# Editing a nanobody against a Rhizophagus HMG box protein

The target was an HMG box domain-containing protein from Rhizophagus.

Target sequence: MNININDINDDVDALNQEIANGPPLFPAPNIIPELITAQFTRRKCSRGKRRINGYGLFKLFIISQTSANSRVAINKVAGDLWNSATPDNKQEYINLCSQIN

Starting nanobody, numbered sequentially along the chain: EVQLVESGGGLVQAGGSLRLSCAASGSIASSINLRWYRQAPGKQRELVASIWINGETYYVDSVKGRFTISRDNAENTLYLQMNSLKPEDTAVYYCWDIKDLLEILKYWGQGTQVTVSS

The predicted pose of the binder on its target:
């Protein structure tokens, strides 16, 4: 019985492998505030202030260091990793938001 | 639109050195992250090294101490100095540039072949 390979599952597997071979997501790297500041300084932002939460920051960091283009795979992997992270690890990203916001 | 063109690959004996260049058609001063990837025949493309906009670097364990990534923002060029080359370093090497995290604006070079003979 052949099982159809889900394109999302293949993209998820590739993304997980790339993350495993890259810099650790936890503890939150010190570079993150500079990366995000560069992103928002260079772009004409919306008319209001830009606010980002800890999960949003975590996801942008994953995007900054992966060759993956699938938003579905990125959202799936980022969500799973965030939901399985310890409260202390999540707090690291939340604390970084104070430096950026 | 940015074009990335790698050069500096070639055939070298084990223990030798090569320096790869990645010339960008536009500014790399704004590049959030610049990377080298490589792909050996029959294998998946893998990260080799990163250099972020603030100059911090990351290397995968297999190349740590042997490879050095650097960027020259004035010349819009990314470099990879490869020393103590091993046959397992044989691959096509690609540079990669991400300009925007919200739009996921990324660019790839076409690759340069590095072949390390025993």
């Amino acid at each position: 019985m052949n099982i159809n390979i889900n394109d999302i599952n293949d993209d998820v597997d590739a993304l997980n492998q790339e993350i495993a071979n890259g810099p650790p997501l936890f503890p939150a790297p010190n570079i993150i505030p500079e990366l995000i500041t560069a992103q928002f300084t260079r772009r004409k932002c919306s008319r209001g202030k830009r606010r980002i939460n800890g999960y949003g920051l975590f996801k942008l960091f994953i995007i900054s260091q992966t060759s993956a283009n699938s938003r579905v795979a990125i959202n799936k992997v980022a969500g799973d990793l965030w939901n399985s992270a310890t409260p202390d690890n999540k707090q690291e990203y939340i604390n970084l938001c104070s430096q950026i916001n | 639109e940015v074009q990335l063109v790698e050069s500096g690959g070639g055939l070298v004996q084990a223990g030798g050195s090569l320096r790869l260049s990645c010339a960008a058609s536009g500014s790399i001063a704004s590049s959030i992250n610049l990377r080298w990837y490589r792909q050996a025949p029959g294998k998946q493309r893998e990260l080799v090294a990163s250099i972020w906009i603030n100059g911090e670097t990351y290397y995968v364990d297999s190349v740590k101490g042997r490879f050095t990534i650097s960027r020259d923002n004035a010349e819009n060029t990314l470099y990879l100095q490869m020393n103590s080359l091993k046959p397992e370093d044989t691959a096509v090497y690609y540079c990669w540039d991400i300009k925007d995290l919200l739009e996921i604006l990324k660019y790839w070079g076409q690759g340069t072949q590095v072949t390390v003979s025993s």

All structures and outcomes below were computed, so each verdict reflects a predicted interface and not a laboratory measurement.

## 1. p.Lys106Gln

Lys106, in the binder's CDR3 loop, hydrogen-bonded to the backbone of target Thr66 and Ala68. With glutamine there, the modelled interaction got stronger, and this variant became the template for further edits. Gln106 bonded to the backbone of target Ser67 and Ala68 and rested against Ser67, while binder Ile104 gained contact with target Asn69. The shorter, neutral amide probably fitted this loop better.

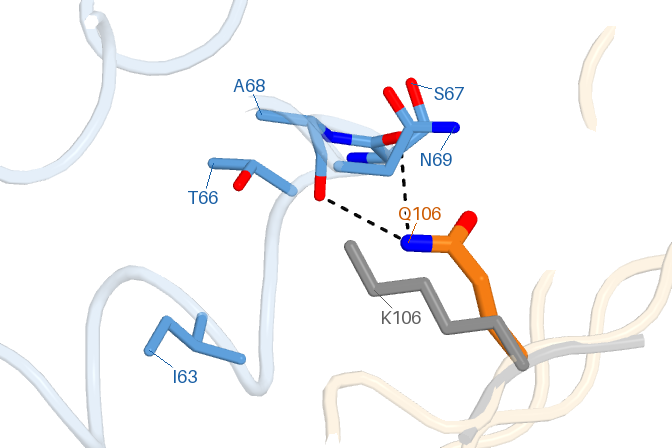
p.Lys106Gln near target Thr66, Ser67 and Ala68, with the old side chain gray, the new one orange and target residues blue. These views use one predicted model apiece and draw its polar contacts as dashes; only those that persist from model to model count as bonds in the text.

## 2. p.Ile32Gly + p.Asn54Thr + p.Leu102Ser

Ile32 (CDR1) touched target Leu35, Asn54 (CDR2) met target Ile31 and hydrogen-bonded to Glu34, and Leu102 (CDR3) lay against target Phe40. The modelled interface deteriorated sharply. Gly32 hardly reached Leu35, Thr54 lacked the hydrogen bond, and Ser102 lost Phe40. Stripping away nonpolar surface probably contributed, though no edit could be singled out.

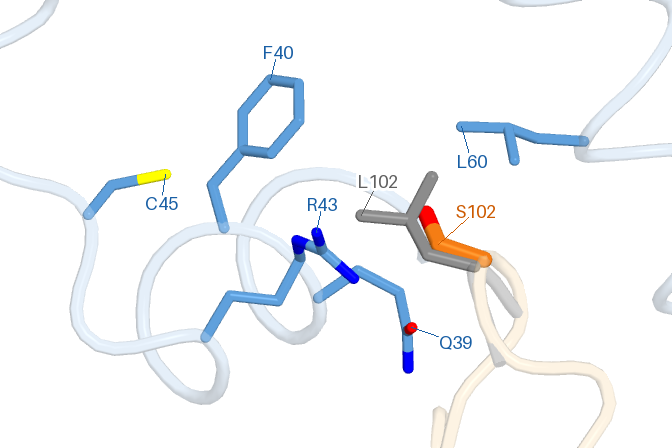
p.Leu102Ser near target Phe40, Arg43 and Leu60.

## 3. p.Asn54Phe + p.Glu56Met + p.Ile104Trp

In CDR2, Asn54 bonded to target Glu34 and Glu56 grazed target Ile31; in CDR3, Ile104 touched target Ile63, Asn69 and Arg71. The combination was predicted to be very harmful. Met56 met Ile31 and Trp104 also reached target Ser70 and Ile74, but hydrogen bonds to target Glu34, Ser67 and Arg71 disappeared. The added bulk may have pushed polar partners apart.

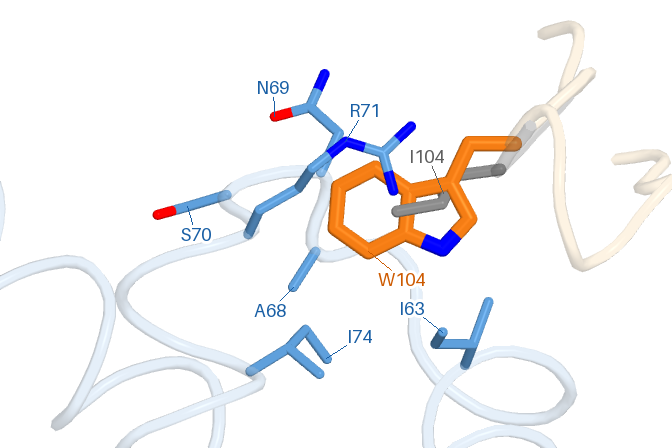
p.Ile104Trp near target Ile63, Arg71 and Ile74.

## 4. p.Asn33Arg + p.Tyr58Asn + p.Ile98Asp

Asn33 (CDR1) bonded to the backbone of target Ser64, Tyr58 (CDR2) engaged target Asn21 through Pro23, and Ile98 (CDR3) touched target Ile63. The modelled interaction became much weaker. Arg33 bonded to the Ile63 backbone, Asn58 and Asp98 found no stable partners, and the binder shifted, breaking its Arg35 salt bridge to target Glu18. Aspartate plausibly suited the nonpolar Ile63 poorly.

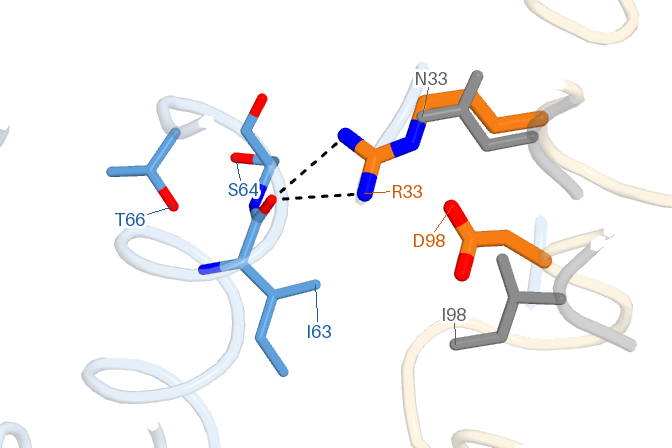
p.Asn33Arg + p.Ile98Asp near target Ile63 and Ser64, with the old binder overlaid on the new pose.

## 5. p.Asp100Leu

Asp100 in CDR3 hydrogen-bonded to target Gln39. This single edit was predicted to be very harmful. Leu100 lay against target Leu35 and Ser64 instead, and the binder moved, losing contacts in both CDR2 and CDR3. Aspartate's polar contact apparently helped to position the whole binder.

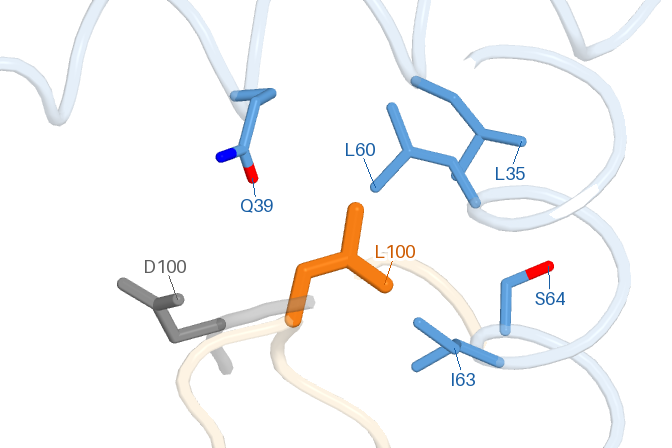
p.Asp100Leu near target Leu35, Gln39 and Ser64.

## 6. p.Ile32Phe + p.Asp100Lys + p.Leu102Phe

The three original residues contacted target Leu35, Gln39 and Phe40, respectively. Their replacement weakened the modelled interaction. Both rings made broader contacts, Phe32 extending to target Arg42 and Phe102 to target Arg43 and Leu60, but Lys100 only brushed Gln39. A lost hydrogen bond and a positive charge near those arginines may have outweighed the packing.

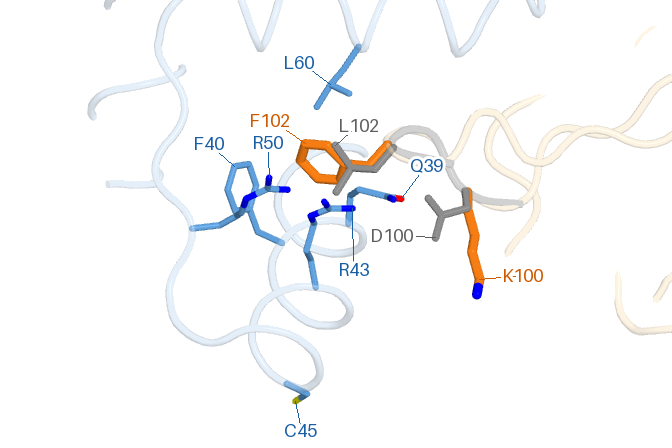
p.Asp100Lys + p.Leu102Phe near target Gln39, Phe40 and Arg43.

## 7. p.Tyr58Phe + p.Leu101Met + p.Ile104Val

Tyr58 bonded to the backbone of target Asn21 and Gly22. In CDR3, Leu101 sat among target Gln39, Leu60, Ile63 and Ser64, and Ile104 touched target Ile63, Asn69 and Arg71. Together the edits were predicted to be harmless, but were not carried forward. Phe58 still covered target Gly22 and Pro23, Met101 traded Ile63 for target Leu35, and Val104 lost Arg71. The ring at position 58 may therefore have mattered more than its hydroxyl.

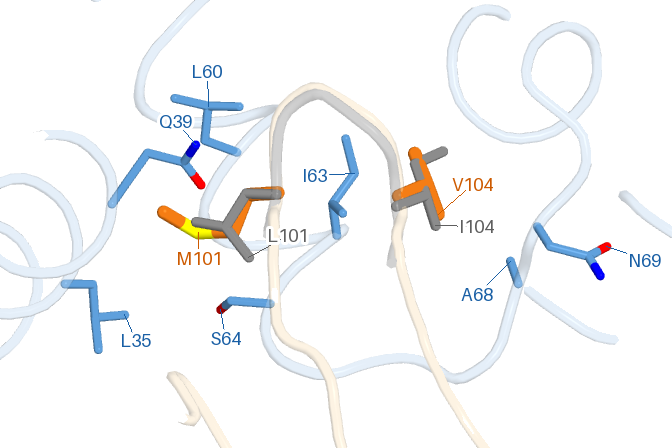
p.Leu101Met + p.Ile104Val near target Leu60, Ile63 and Asn69.

## 8. p.Leu102Phe

Leu102 touched target Phe40, and its backbone bonded to target Arg71. The modelled interaction was essentially unchanged, so the template kept leucine. Phe102 preserved both contacts and added target Gln39, Arg43 and Leu60, yet this wider footprint brought no evident benefit.

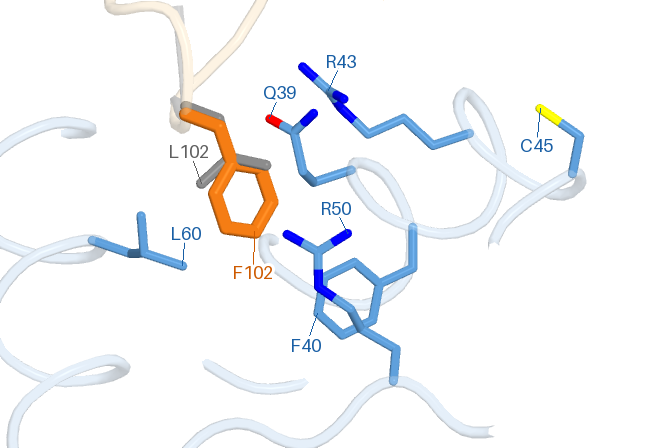
p.Leu102Phe near target Gln39, Phe40, Arg43 and Leu60.

## 9. p.Ile98Thr + p.Asp100Tyr + p.Leu102Val

These CDR3 positions contacted target Ile63, Gln39 and Phe40, respectively. The modelled interface deteriorated greatly. The binder could not be placed reliably, leaving no contacts to explain the result, although losing Asp100 had already been costly in variant 5.

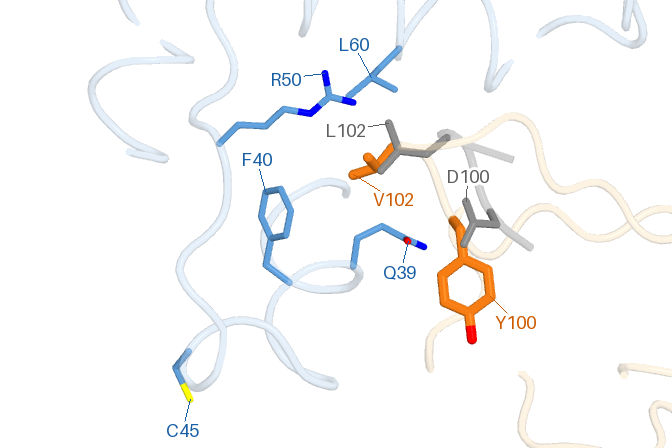
p.Asp100Tyr + p.Leu102Val with target Gln39, Phe40 and Leu60.

## 10. p.Ile32Val + p.Lys99Arg + p.Leu102Phe

Ile32 touched target Leu35, Lys99 (CDR3) had no stable partner, and Leu102 touched target Phe40. The modelled interface improved, and all three edits entered the template. Val32 added target Gln39, the Arg99 backbone bonded to that same residue, and Phe102 nestled among target Phe40, Arg43 and Leu60. Binder Asp100 exchanged Gln39 for target Arg42. Since Phe102 alone had been neutral, the gain probably required at least one of the other edits.

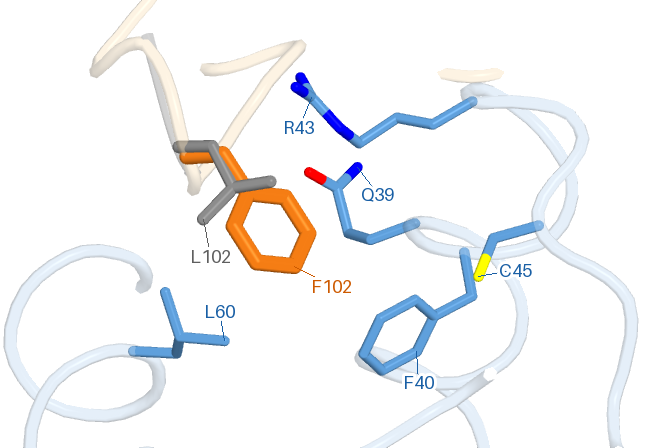
p.Leu102Phe near target Phe40, Arg43 and Leu60.

## 11. p.Glu56Leu + p.Asp100Gly + p.Glu103Met

Glu56 touched target Ile31, while in CDR3 Asp100 formed salt bridges with target Arg42 and Arg43, and Glu103 with target Arg43 and Arg71. The modelled interaction got far weaker. No dependable binding arrangement emerged, plausibly because the acids that complemented this basic patch were gone.

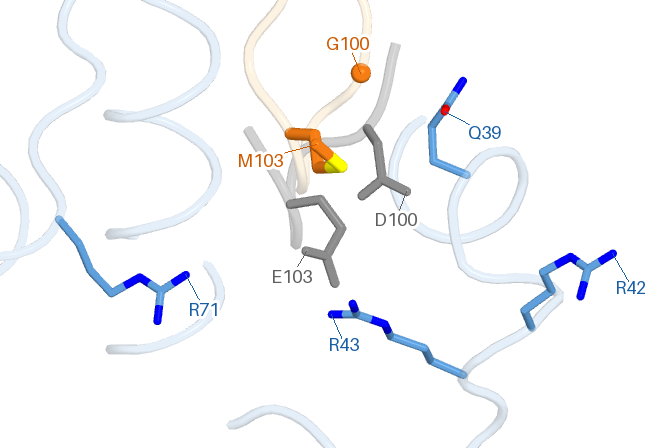
p.Asp100Gly + p.Glu103Met with target Arg42, Arg43 and Arg71.

## 12. p.Leu105Gly

Leu105 in CDR3 made only glancing contact with target Arg42. Glycine was predicted to be very harmful. It had no steady partner, and contacts changed elsewhere: binder Ile98 left target Ile63 for Ser64 and Gln65. Direct contacts did not explain so large a loss; leucine may have supported a loop shape that flexible glycine could not hold.

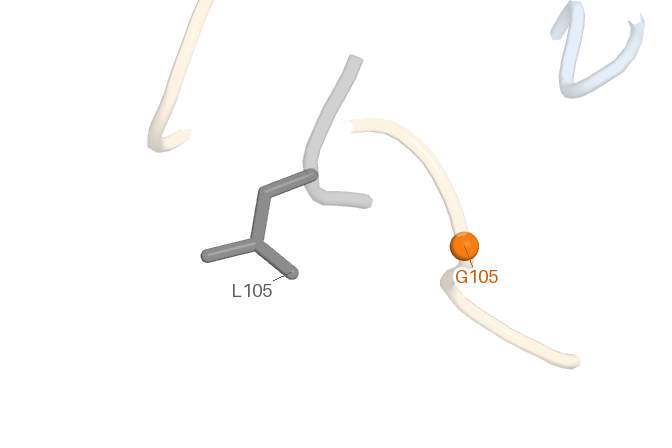
p.Leu105Gly, with the old binder overlaid on the new pose and no target residue near enough to draw.

## 13. p.Trp52Phe + p.Leu101Val + p.Phe102Leu

Trp52 (CDR2) covered target Pro23, Ile31 and Leu35; Leu101 and Phe102 shared target Leu60, with Phe102 also touching target Phe40. The modelled interface deteriorated. Val101 kept its partners, but Leu102 lost Phe40, and Phe52 exchanged Pro23 and Leu35 for target Phe61 and Gln65. Binder Asp100 also lost its bridge to target Arg42. The smaller side chains probably filled these nonpolar sites less well.

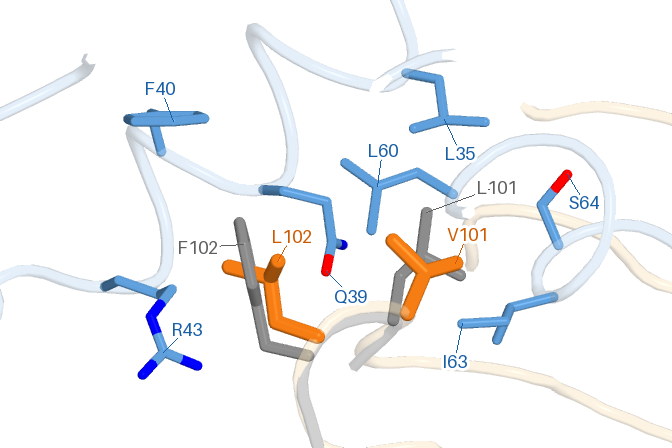
p.Leu101Val + p.Phe102Leu near target Phe40, Leu60 and Ile63.

## 14. p.Tyr58Pro + p.Ile98Val + p.Arg99Phe

Tyr58 engaged target Asn21 through Pro23, Ile98 touched target Ile63, and the Arg99 backbone bonded to target Gln39. These edits were predicted to be harmful. Phe99 kept the bond and added target Arg42, but Val98 moved to target Ser64 and Pro58 lost steady contact. Uncovering the Pro23 loop was one likely cost.

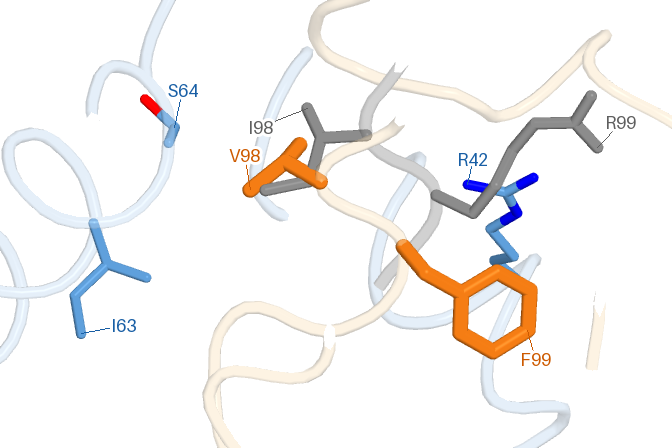
p.Ile98Val + p.Arg99Phe near target Arg42, Ile63 and Ser64.

## 15. p.Tyr58Ile + p.Ile98Val + p.Arg99Lys

The same binder positions, facing target Pro23, Ile63 and Gln39, were edited again. A much weaker modelled interaction resulted. Ile58 held only Pro23, Val98 scarcely reached target Ser64, and the Lys99 backbone bonded to target Gln39 and Arg42. Reduced packing probably contributed, but the contacts did not explain why the loss exceeded that of variant 14.

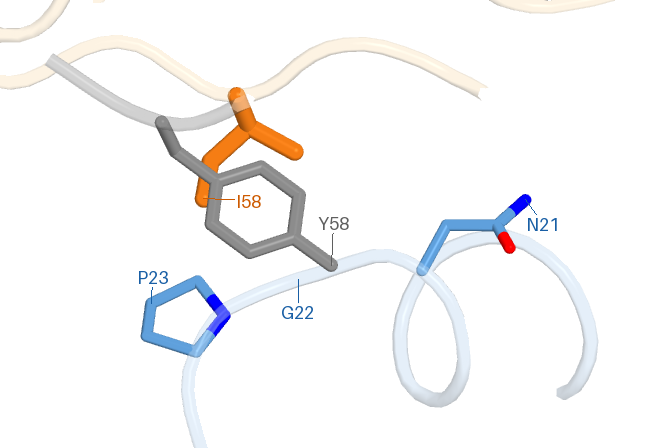
p.Tyr58Ile near target Asn21, Gly22 and Pro23.

## 16. p.Arg35Lys + p.Tyr58Gln + p.Leu105Phe

Arg35 (CDR1) formed a salt bridge with target Glu18 and bonded to the Gln65 backbone, Tyr58 covered target Gly22 and Pro23, and Leu105 grazed target Arg42. The modelled interface deteriorated markedly. Lys35 kept Gln65 but lost Glu18, Gln58 held only Pro23, and Phe105 had no stable partner. Arginine's broad charged group may have spanned two partners where lysine could not, though its contribution was not isolated.

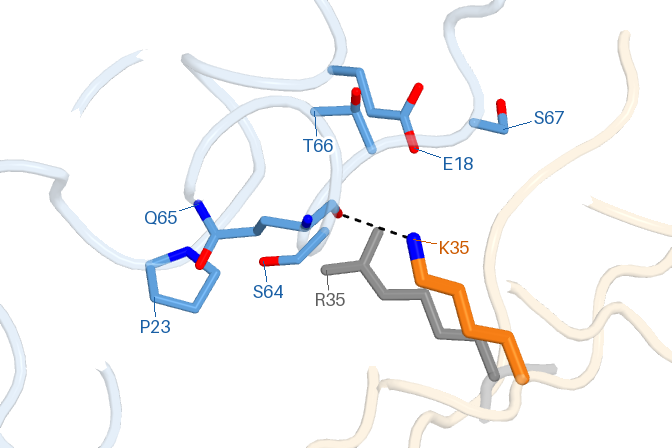
p.Arg35Lys near target Glu18 and Gln65.

## 17. p.Trp52Phe + p.Arg99Pro + p.Leu101Val

Trp52 covered target Pro23, Ile31 and Leu35, the backbones of Arg99 and Leu101 bonded to target Gln39, and Leu101 also touched target Leu60. The modelled interaction got weaker. Both backbone bonds survived, but Phe52 touched only target Gln65 and Val101 lost Leu60. As in variant 13, poorer nonpolar packing was a plausible cause.

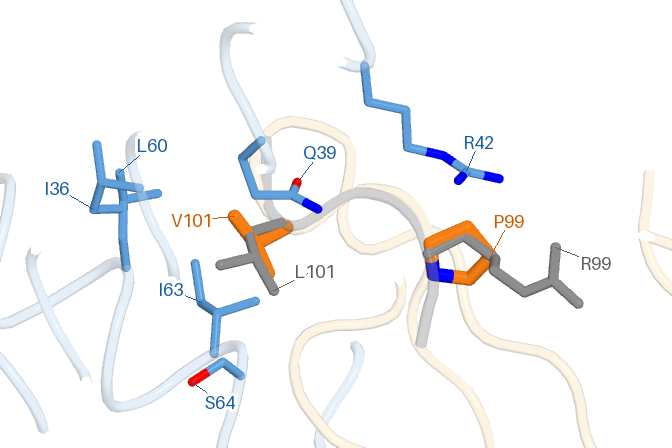
p.Arg99Pro + p.Leu101Val near target Gln39, Arg42 and Leu60.

## 18. p.Phe102Leu

Phe102 lay among target Phe40, Arg43 and Leu60. Restoring leucine was predicted to be harmful. Leu102 lost Phe40, binder Val32 and Arg99 lost contacts with target Gln39, and binder Asp100 no longer rested against target Arg42. Neutral in variant 8, the ring thus appeared useful alongside Val32 and Arg99, perhaps by seating the loop.

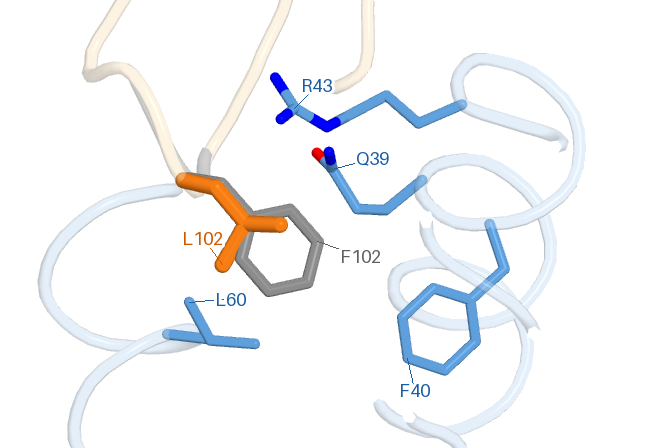
p.Phe102Leu near target Gln39, Phe40, Arg43 and Leu60.

## The resulting design

Variant 10 was best overall, carrying p.Ile32Val + p.Lys99Arg + p.Leu102Phe + p.Lys106Gln. Its modelled interaction was far stronger than that of the starting nanobody.

Final sequence: EVQLVESGGGLVQAGGSLRLSCAASGSIASSVNLRWYRQAPGKQRELVASIWINGETYYVDSVKGRFTISRDNAENTLYLQMNSLKPEDTAVYYCWDIRDLFEILQYWGQGTQVTVSS

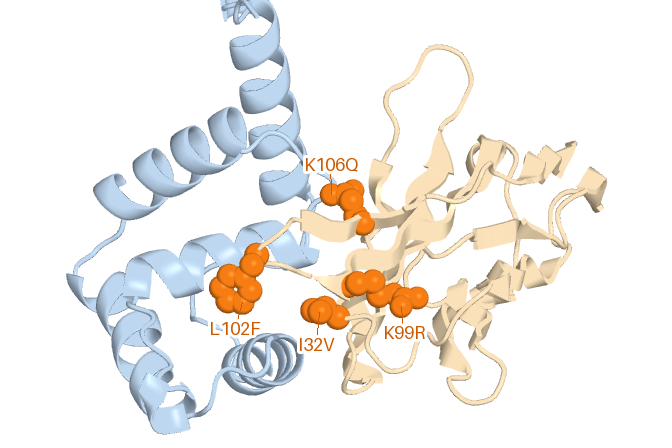
The final complex, with the target pale blue, the binder pale orange and side chains that differ from the start as orange spheres.

## What this target wants from a binder

The predictions favored a CDR3 combining acidic and nonpolar side chains. Binder Asp100 and Glu103 complemented target Arg42, Arg43 and Arg71, while binder Ile98, Leu101, Phe102 and Ile104 covered target Phe40, Leu60 and Ile63. Phe102 was favored in company with Val32 and Arg99, and a neutral amide at binder position 106 suited the target backbone at Ser67 and Ala68.

Outside CDR3, where the evidence came only from combined edits, the predictions favored binder Arg35 opposite target Glu18, a large aromatic at position 52 over target Ile31 and Leu35, and an aromatic ring at position 58 against target Pro23.

They disfavored replacing binder Asp100 or putting glycine at position 105. Added bulk was also best avoided wherever it came at the expense of existing hydrogen bonds.